Engineer: The target is TsaE, the bacterial tRNA threonylcarbamoyladenosine biosynthesis protein, and the binder is a 67-residue minibinder.
Target sequence: MTPFPRQHILPDEAGTMRLGAALAKGARGGDVLCLYGDLGAGKSVLARAYIRALCGADTEVPSPTFTLMQYYEAPKFDIIHADLYRLETLEEIIEIGLEERFDDALTLIEWPQRLGALLPAARLDISLTIDNDGSRLVRLVPHGQSWEGRCEHQ
Starting binder: MERKREFAKLLLKYSPKRGLRIARFHFRVILEYLEENPDSEEAREYLKELLEDFEEFLKEVRRRARQ

Folding the sequences together gives this model.
Amino acid sequence: MTPFPRQHILPDEAGTMRLGAALAKGARGGDVLCLYGDLGAGKSVLARAYIRALCGADTEVPSPTFTLMQYYEAPKFDIIHADLYRLETLEEIIEIGLEERFDDALTLIEWPQRLGALLPAARLDISLTIDNDGSRLVRLVPHGQSWEGRCEHQ
Amino acid sequence: MERKREFAKLLLKYSPKRGLRIARFHFRVILEYLEENPDSEEAREYLKELLEDFEEFLKEVRRRARQ
Repeated sequence: MTPFPRQHILPDEAGTMRLGAALAKGARGGDVLCLYGDLGAGKSVLARAYIRALCGADTEVPSPTFTLMQYYEAPKFDIIHADLYRLETLEEIIEIGLEERFDDALTLIEWPQRLGALLPAARLDISLTIDNDGSRLVRLVPHGQSWEGRCEHQ
Repeated sequence: MERKREFAKLLLKYSPKRGLRIARFHFRVILEYLEENPDSEEAREYLKELLEDFEEFLKEVRRRARQ
């Protein structure tokens, strides 16, 4: 598997969809992907493309803004798509059992800032920014030994 | 289309008391969203699903308590 570049400049939403699908090719159970970016930057677009690449193009992937956690079955592991924006405390995150799944599921997390001390050491941070001209800058920052060699060196 | 009942599964994974607390957090989030977005049909449909799954959870808790 060729390592992913750490920076991607994408002209439009379709570019974000293609990146999501490309990242899914390397997916493993136990992967945690932390999605950062402002509202409208494309976090859910990337997550939806990622999930559809693993689960089928017709998979319904609604916005997770009010569902907290959504579950999908892929052939080798479960996928959890979580949006933590509306959770108020670390206790709530622990109580719903999200952290318990980091070792065996593939987890896509929007608003990962809510995790605090629960932020896993092994993860991929994905930051999405939209420029004034509508282009998107996506930055990938791998953390931990399980991510070694999966992204290009800086 | 058959529902996967993911919320009911989550509530039943743990003790009944913890399941009720998890349900409270989910209902709080969806109701706060609907307060801000009262016309959201998607959120209203999701709330209906949560209520159905919650009823399943309560029914199962009662069934286990009878044993």
Everything said here about structure or binding is a computed estimate, plausible perhaps, but never tested at the bench. First swap: Y to H at position 14 of the binder. Is that design predicted to bind the target more weakly than the starting design, or more strongly?

Analyst: Probably neither; the two are predicted to be roughly equal, so the starting design remains the current lead. Y14 sits in the loop between the binder's first two helices, where it lies against target E100 and hydrogen-bonds to it. H14 makes no steady contact, and nearby K13 loses its salt bridge with E100. The likely reason for so little change is that this edge contributes modestly.

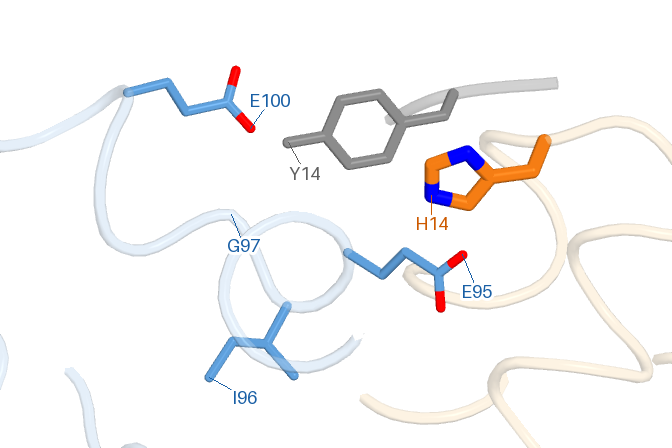
Y to H at position 14, with the old side chain in gray, the new one in orange and target residues E95, I96, G97 and E100 in blue. Here and below, any dashes link polar atoms that lie close in one sampled model; some don't hold up in repeat predictions, and the text doesn't count them.

Engineer: Same loop position, now Y to N at 14. Would you call the result a stronger or weaker binder?

Analyst: Neither; it is predicted to be comparable to the current lead, which stays in place. N14 is smaller than Y14 and also loses the contact with target E100. Binder R18, on helix 2, gives up its hydrogen bonds to the backbone of target I94 and E95. As with H14, the modelled cost is small, perhaps because a polar side chain is comfortable in an exposed loop.

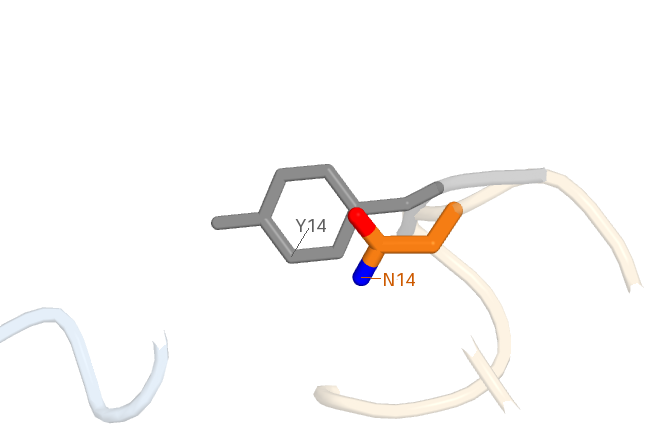
Y to N at position 14, with the old binder laid onto the new pose; no target residue is close enough to be drawn.

Engineer: Moving into helix 2: I to P at position 22. Does it improve or worsen predicted binding?

Analyst: It worsens it, so the starting design is still the lead. I22 rests against target E95 and I96. With P22 the model no longer settles on a trustworthy placement, so there are no new contacts to compare. The probable culprit is the backbone: proline lacks the NH that helical hydrogen bonding uses, and it tends to disrupt a helix when placed in the middle of one.

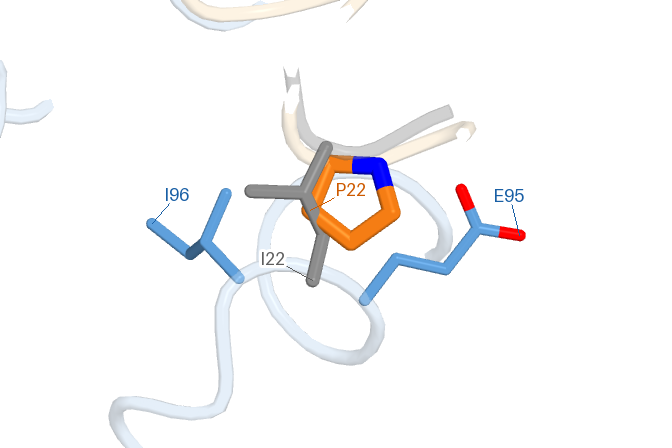
I to P at position 22, beside target residues E95 and I96.

Engineer: Proline again, but near the start of the chain: E to P at position 2. If that variant were made, would it be expected to lose grip on the target?

Analyst: No, its grip is expected to tighten, and by a large margin. This design becomes the current lead. E2 lies in the loop before helix 1 and has no steady contact. P2 settles against target P62, Q70 and Y72. Its neighbors engage too: M1 forms a backbone-to-backbone hydrogen bond with E60, while R3 forms one with Y71 and a salt bridge with D78. Proline's rigid, nonpolar ring may help hold this end against the target.

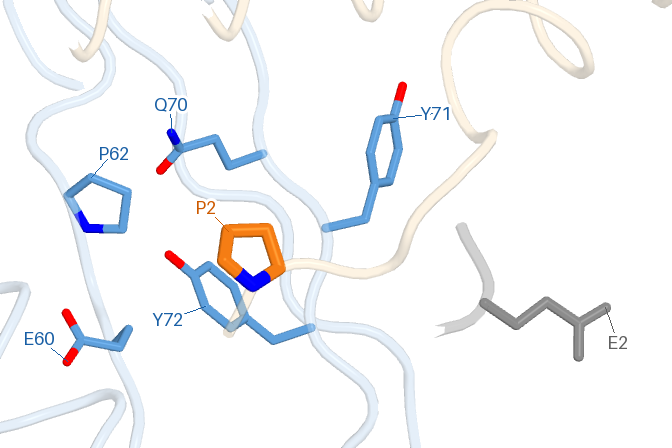
E to P at position 2, with the old binder laid onto the new pose and target residues E60, P62, Q70, Y71 and Y72 drawn.

Engineer: With P2 in place, back to the loop: Y to M at position 14. Is this design predicted to bind more weakly than the current lead, or more strongly?

Analyst: More weakly, most likely; the P2 design stays in the lead. M14 cannot replace the hydrogen bond from Y14 to target E100, and it finds no steady contact of its own. K13's salt bridge with E100 goes as well, as does M1's backbone hydrogen bond with E60. H and N lose the same Y14 contact at little predicted cost, so the difference may be that methionine is nonpolar, a poor match for this charged edge.

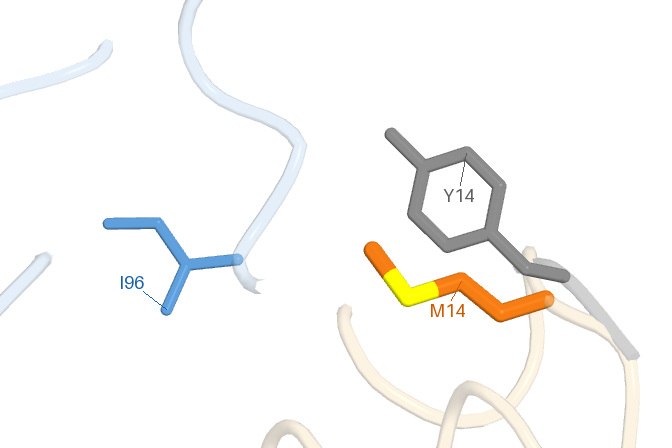
Y to M at position 14, with the old binder laid onto the new pose and target residue I96 drawn.

Engineer: Next, R to M at position 28, on helix 2. Stronger or weaker binder, by prediction?

Analyst: Weaker, so the lead is unchanged. R28 is a busy residue: it forms salt bridges with target E88 and E92, and its side chain hydrogen-bonds to the backbone of R86. M28 makes no steady contact at all. Methionine has length but no charge, so it probably leaves two acidic target residues without their partner.

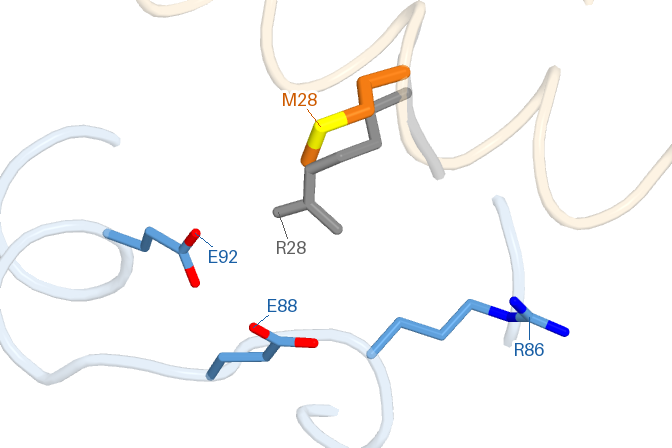
R to M at position 28, near target residues R86, E88 and E92.

Engineer: And L to A at position 10, on helix 1? Does that improve or worsen predicted binding?

Analyst: It worsens it, and the current lead holds. L10 reaches across to target I96, one greasy side chain against another. A10 is too short to keep that contact, and M1's backbone hydrogen bond with E60 disappears as well. The loss of nonpolar bulk is the simplest explanation.

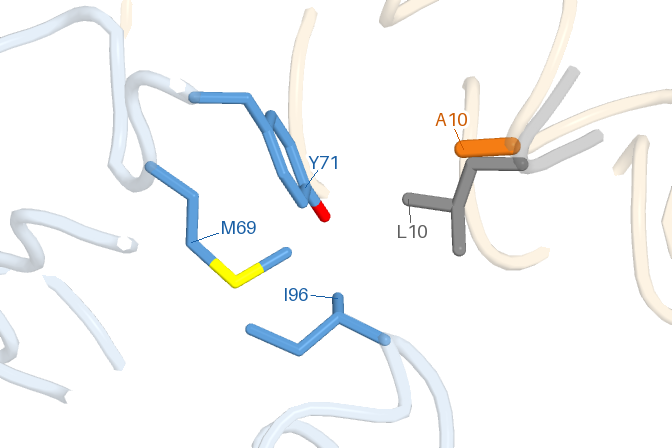
L to A at position 10, with target residues M69, Y71 and I96.

Engineer: Back to the binder's first loop: R to I at position 3. Would this variant be expected to lose grip on the target?

Analyst: Yes, its grip is expected to loosen, so R3 stays. In the lead, R3 has a backbone-to-backbone hydrogen bond with target Y71, contact with that tyrosine's side, and a salt bridge with D78. I3 keeps the backbone bond and touches Y71, Y72 and E73, but it has no charge to offer D78. The missing salt bridge probably matters more than the added greasy contact.

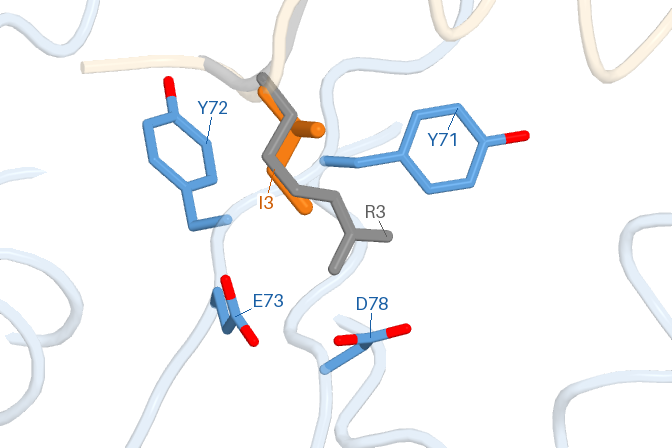
R to I at position 3, beside target residues Y71, Y72, E73 and D78.

Engineer: Now helix 3: Y to T at position 46. Is it predicted to bind more weakly than the current lead, or more strongly?

Analyst: More weakly, most likely, and the lead carries on unchanged. Y46 lies over target F66 and T67. T46 still touches F66 but no longer reaches T67. The modelled pose shifts: K9 and L10 pick up contacts with Y71, while P2 lets go of P62 and Q70. Threonine is small and not aromatic, so it likely covers F66 less well.

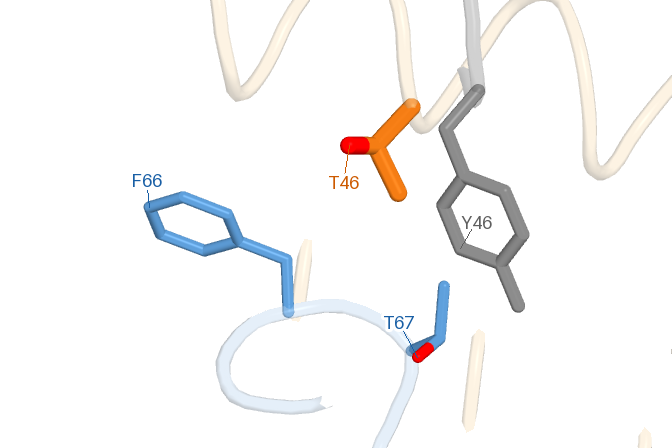
Y to T at position 46, with target residues F66 and T67.

Engineer: Position 2 again, this time P to V. Would the result be a stronger or weaker binder?

Analyst: Weaker, by prediction, so P2 stays. V2 makes no steady contact where P2 had met target P62, Q70 and Y72. The neighboring contacts go with it: M1 to E60, and both R3 links, to Y71 and D78. Valine is nonpolar too, so greasiness alone doesn't seem to be enough; proline's stiffness may be what counts.

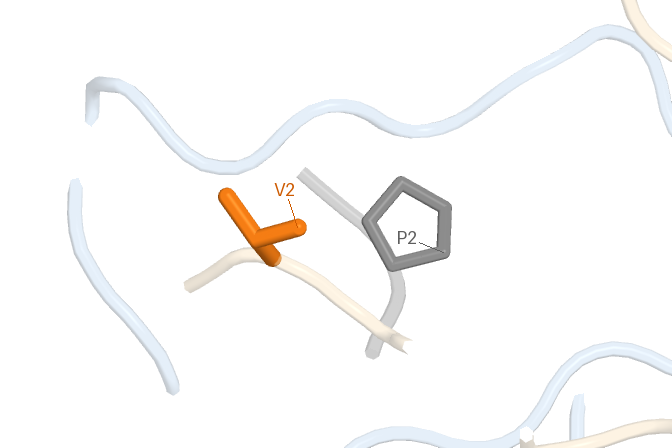
P to V at position 2, with the old binder laid onto the new pose; no target residue is close enough to be drawn.

Engineer: On helix 2, F to R at position 25. Does that improve or worsen predicted binding?

Analyst: Neither; it looks neutral, and the current lead is kept. F25 lies against target E92, E95 and I96. R25 stays close to E92 and I96, reaches L87, and forms salt bridges with both E92 and E95. Against that, P2 loses its contacts with P62 and Q70. A positive charge suits this acidic stretch, and that gain may roughly offset what is lost elsewhere.

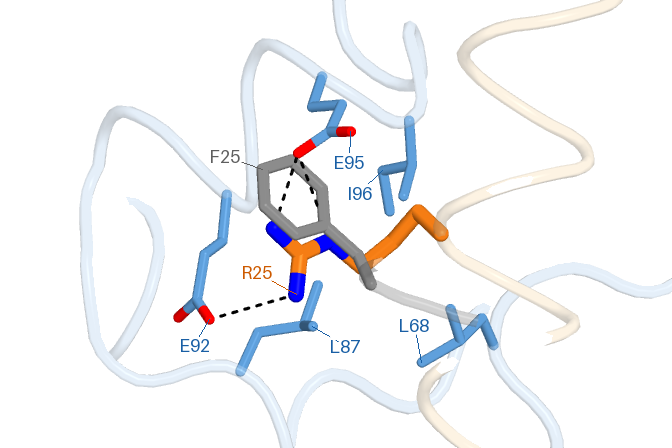
F to R at position 25, near target residues L68, L87, E92, E95 and I96.

Engineer: One turn further along the helix: V to Q at position 29. If it were made, would the binder be expected to lose its grip?

Analyst: Yes, its grip is expected to loosen badly, so V29 stays in the lead. V29 is tucked against target F66, L68 and R86. With Q29 the model gives no dependable placement of the binder, so the new contacts can't be read. Most likely a polar amide is a poor fit beside F66 and L68.

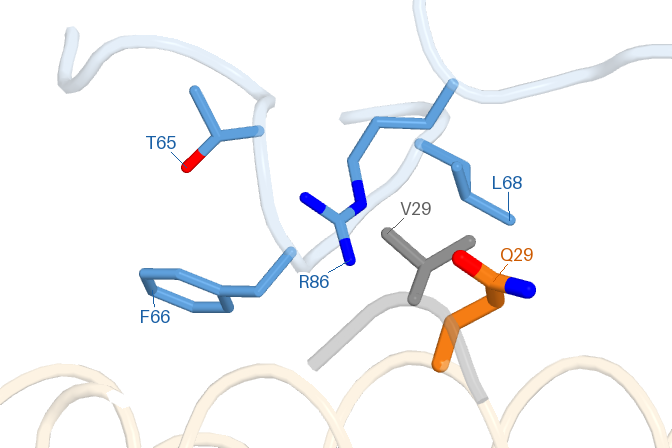
V to Q at position 29, facing target residues T65, F66, L68 and R86.

Engineer: Another swap at position 3: R to M. More weakly bound than the lead, or more strongly?

Analyst: More weakly, most likely; the lead doesn't change. M3 loses everything R3 had: the backbone bond and side contact with target Y71, and the salt bridge with D78. P2 also loses P62 and Q70. Elsewhere, E32 gains a salt bridge with R86, which evidently doesn't make up for it. Like I3, M3 has no charge for D78, the likeliest common fault.

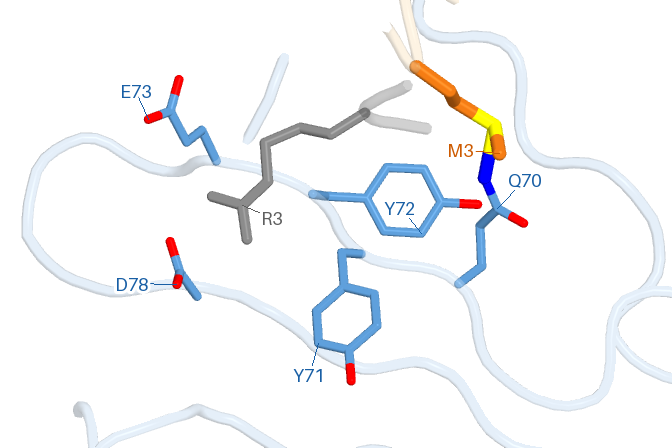
R to M at position 3, with target residues Q70, Y71, Y72, E73 and D78.

Engineer: E32 on helix 2 sits near target E88, like charge beside like charge. What about E to K at position 32: a stronger or weaker binder?

Analyst: Weaker, by prediction, so E32 remains. That is surprising, since the swap removes the clash of charges with E88. But K32 forms no steady contact, and P2 and M1 lose theirs with P62, Q70 and E60. K9 does gain a salt bridge with E73. The contacts don't clearly explain the result, though target R86 is also close by and would not welcome a lysine.

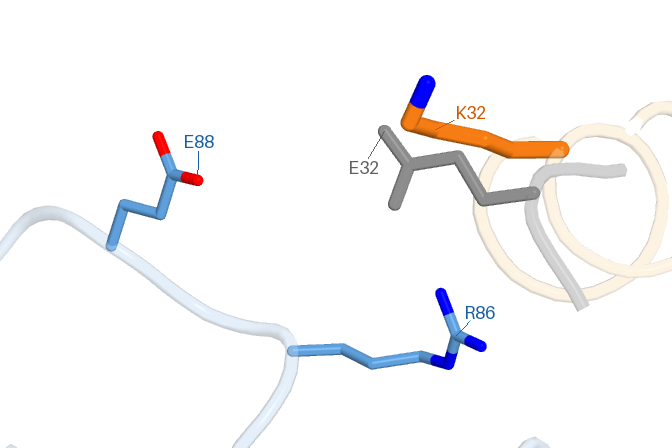
E to K at position 32, near target residues R86 and E88.

Engineer: Then Y to M at position 33, also on helix 2. Better or worse predicted binding?

Analyst: Much worse, and the current lead stands. Y33 lies against target F66 and R86. With M33 the model has no placement worth trusting, so only the old contacts can be discussed. Methionine is greasy but lacks an aromatic ring, and a flat ring is probably what suits F66 and R86.

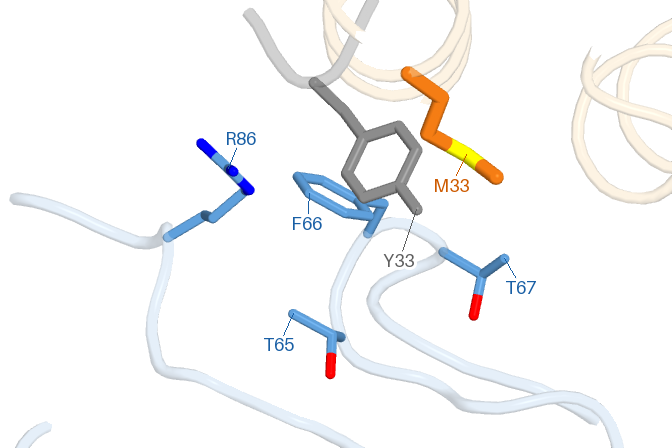
Y to M at position 33, facing target residues T65, F66, T67 and R86.

Engineer: Y to F at the same position keeps the ring and drops only the hydroxyl. Would that variant be expected to lose grip?

Analyst: No, its grip is expected to stay about the same, so the lead is not replaced. F33 still covers target F66 and R86, and touches T65 as well. M1's backbone bond with E60 is lost, with little apparent effect. Set beside M33, this suggests that the ring matters here and the hydroxyl hardly does.

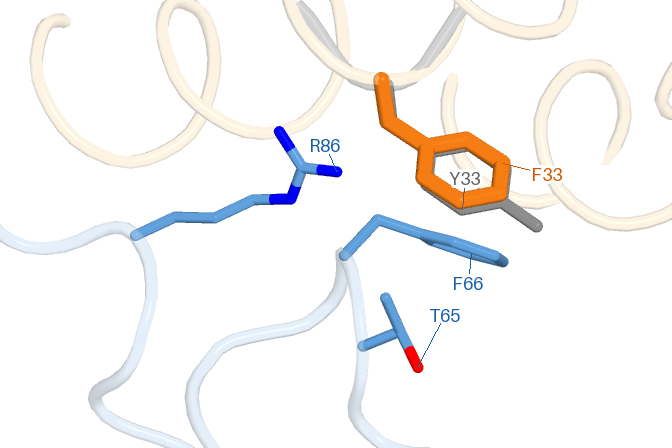
Y to F at position 33, with target residues T65, F66 and R86.

Engineer: R to K at position 21 keeps the positive charge. Is it predicted to bind more weakly than the lead, or more strongly?

Analyst: Probably neither; the two come out roughly equal, and R21 is retained. R21, on helix 2, forms a salt bridge with target E95. K21 has only a glancing contact there. The charge is still nearby, and R18 also serves E95, which may be why so little changes.

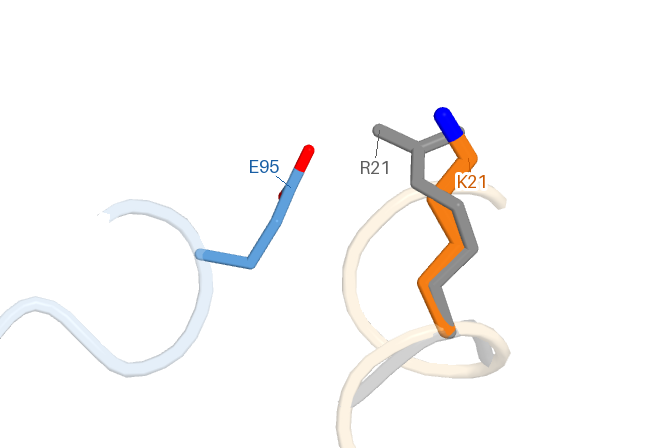
R to K at position 21, beside target residue E95.

Engineer: Position 22 once more, now I to V. Stronger or weaker?

Analyst: Stronger, by prediction, a plain gain though not on the scale of P2. This design becomes the current lead. V22 keeps the contact with target E95 but gives up the one with I96. R18 loses its salt bridge with E95, and M1 its backbone bond with E60. On contacts alone this should look worse, so they don't explain the gain. What can be said is that V, unlike P, is readily accepted in this helix.

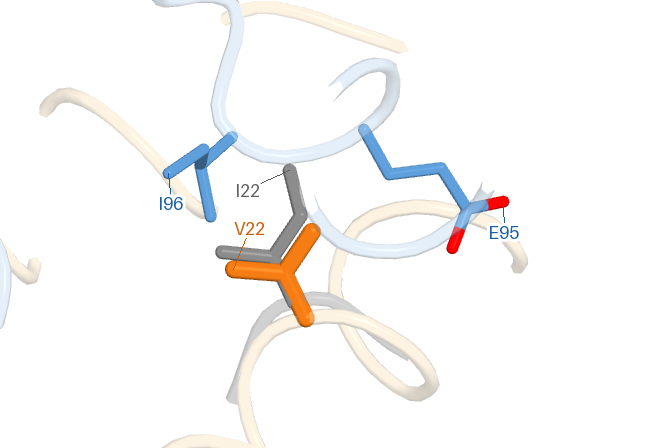
I to V at position 22, near target residues E95 and I96.

Engineer: So which design is best overall?

Analyst: The one carrying both E to P at position 2 and I to V at position 22. It is predicted to be far better than the starting design, with most of that gain arriving with P2.
Final binder: MPRKREFAKLLLKYSPKRGLRVARFHFRVILEYLEENPDSEEAREYLKELLEDFEEFLKEVRRRARQ

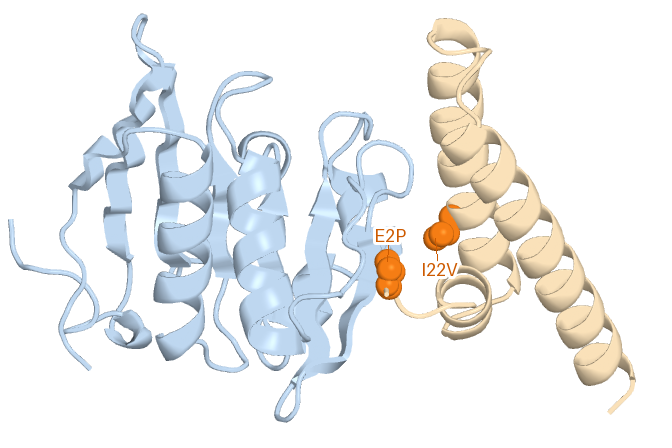
The whole final complex, with the target in pale blue, the binder in pale orange and the side chains that differ from the start as orange spheres.

Engineer: What does this target want from a binder, then?

Analyst: The predictions favor three things. First, a nonpolar, partly aromatic face for target F66 and L68: V at 29, an aromatic ring at 33 (Y or F), and Y at 46. Q at 29 and M at 33 are the swaps to avoid most. L at 10 adds useful bulk against I96.

Second, positive charge for the target's acidic residues. R28 answers E88 and E92, and R3 answers D78; uncharged replacements at both positions are predicted to be weaker. Position 21 accepts R or K opposite E95, and position 25 accepts F or R. K13 and R18 look useful near E100, but neither is swapped here, so that rests on contacts alone.

Third, a well-anchored first loop. P at 2 is favored over both E and V, though its benefit comes together with new contacts from M1 and R3, so their shares can't be separated.

Some positions call for caution. At 14, Y, H and N come out about level while M is weaker, so a polar side chain is the safer choice. At 22, V is favored over I, for reasons the contacts don't show, and proline should be kept out of that helix. At 32, keep E, even though its neighbor E88 seems to argue for K.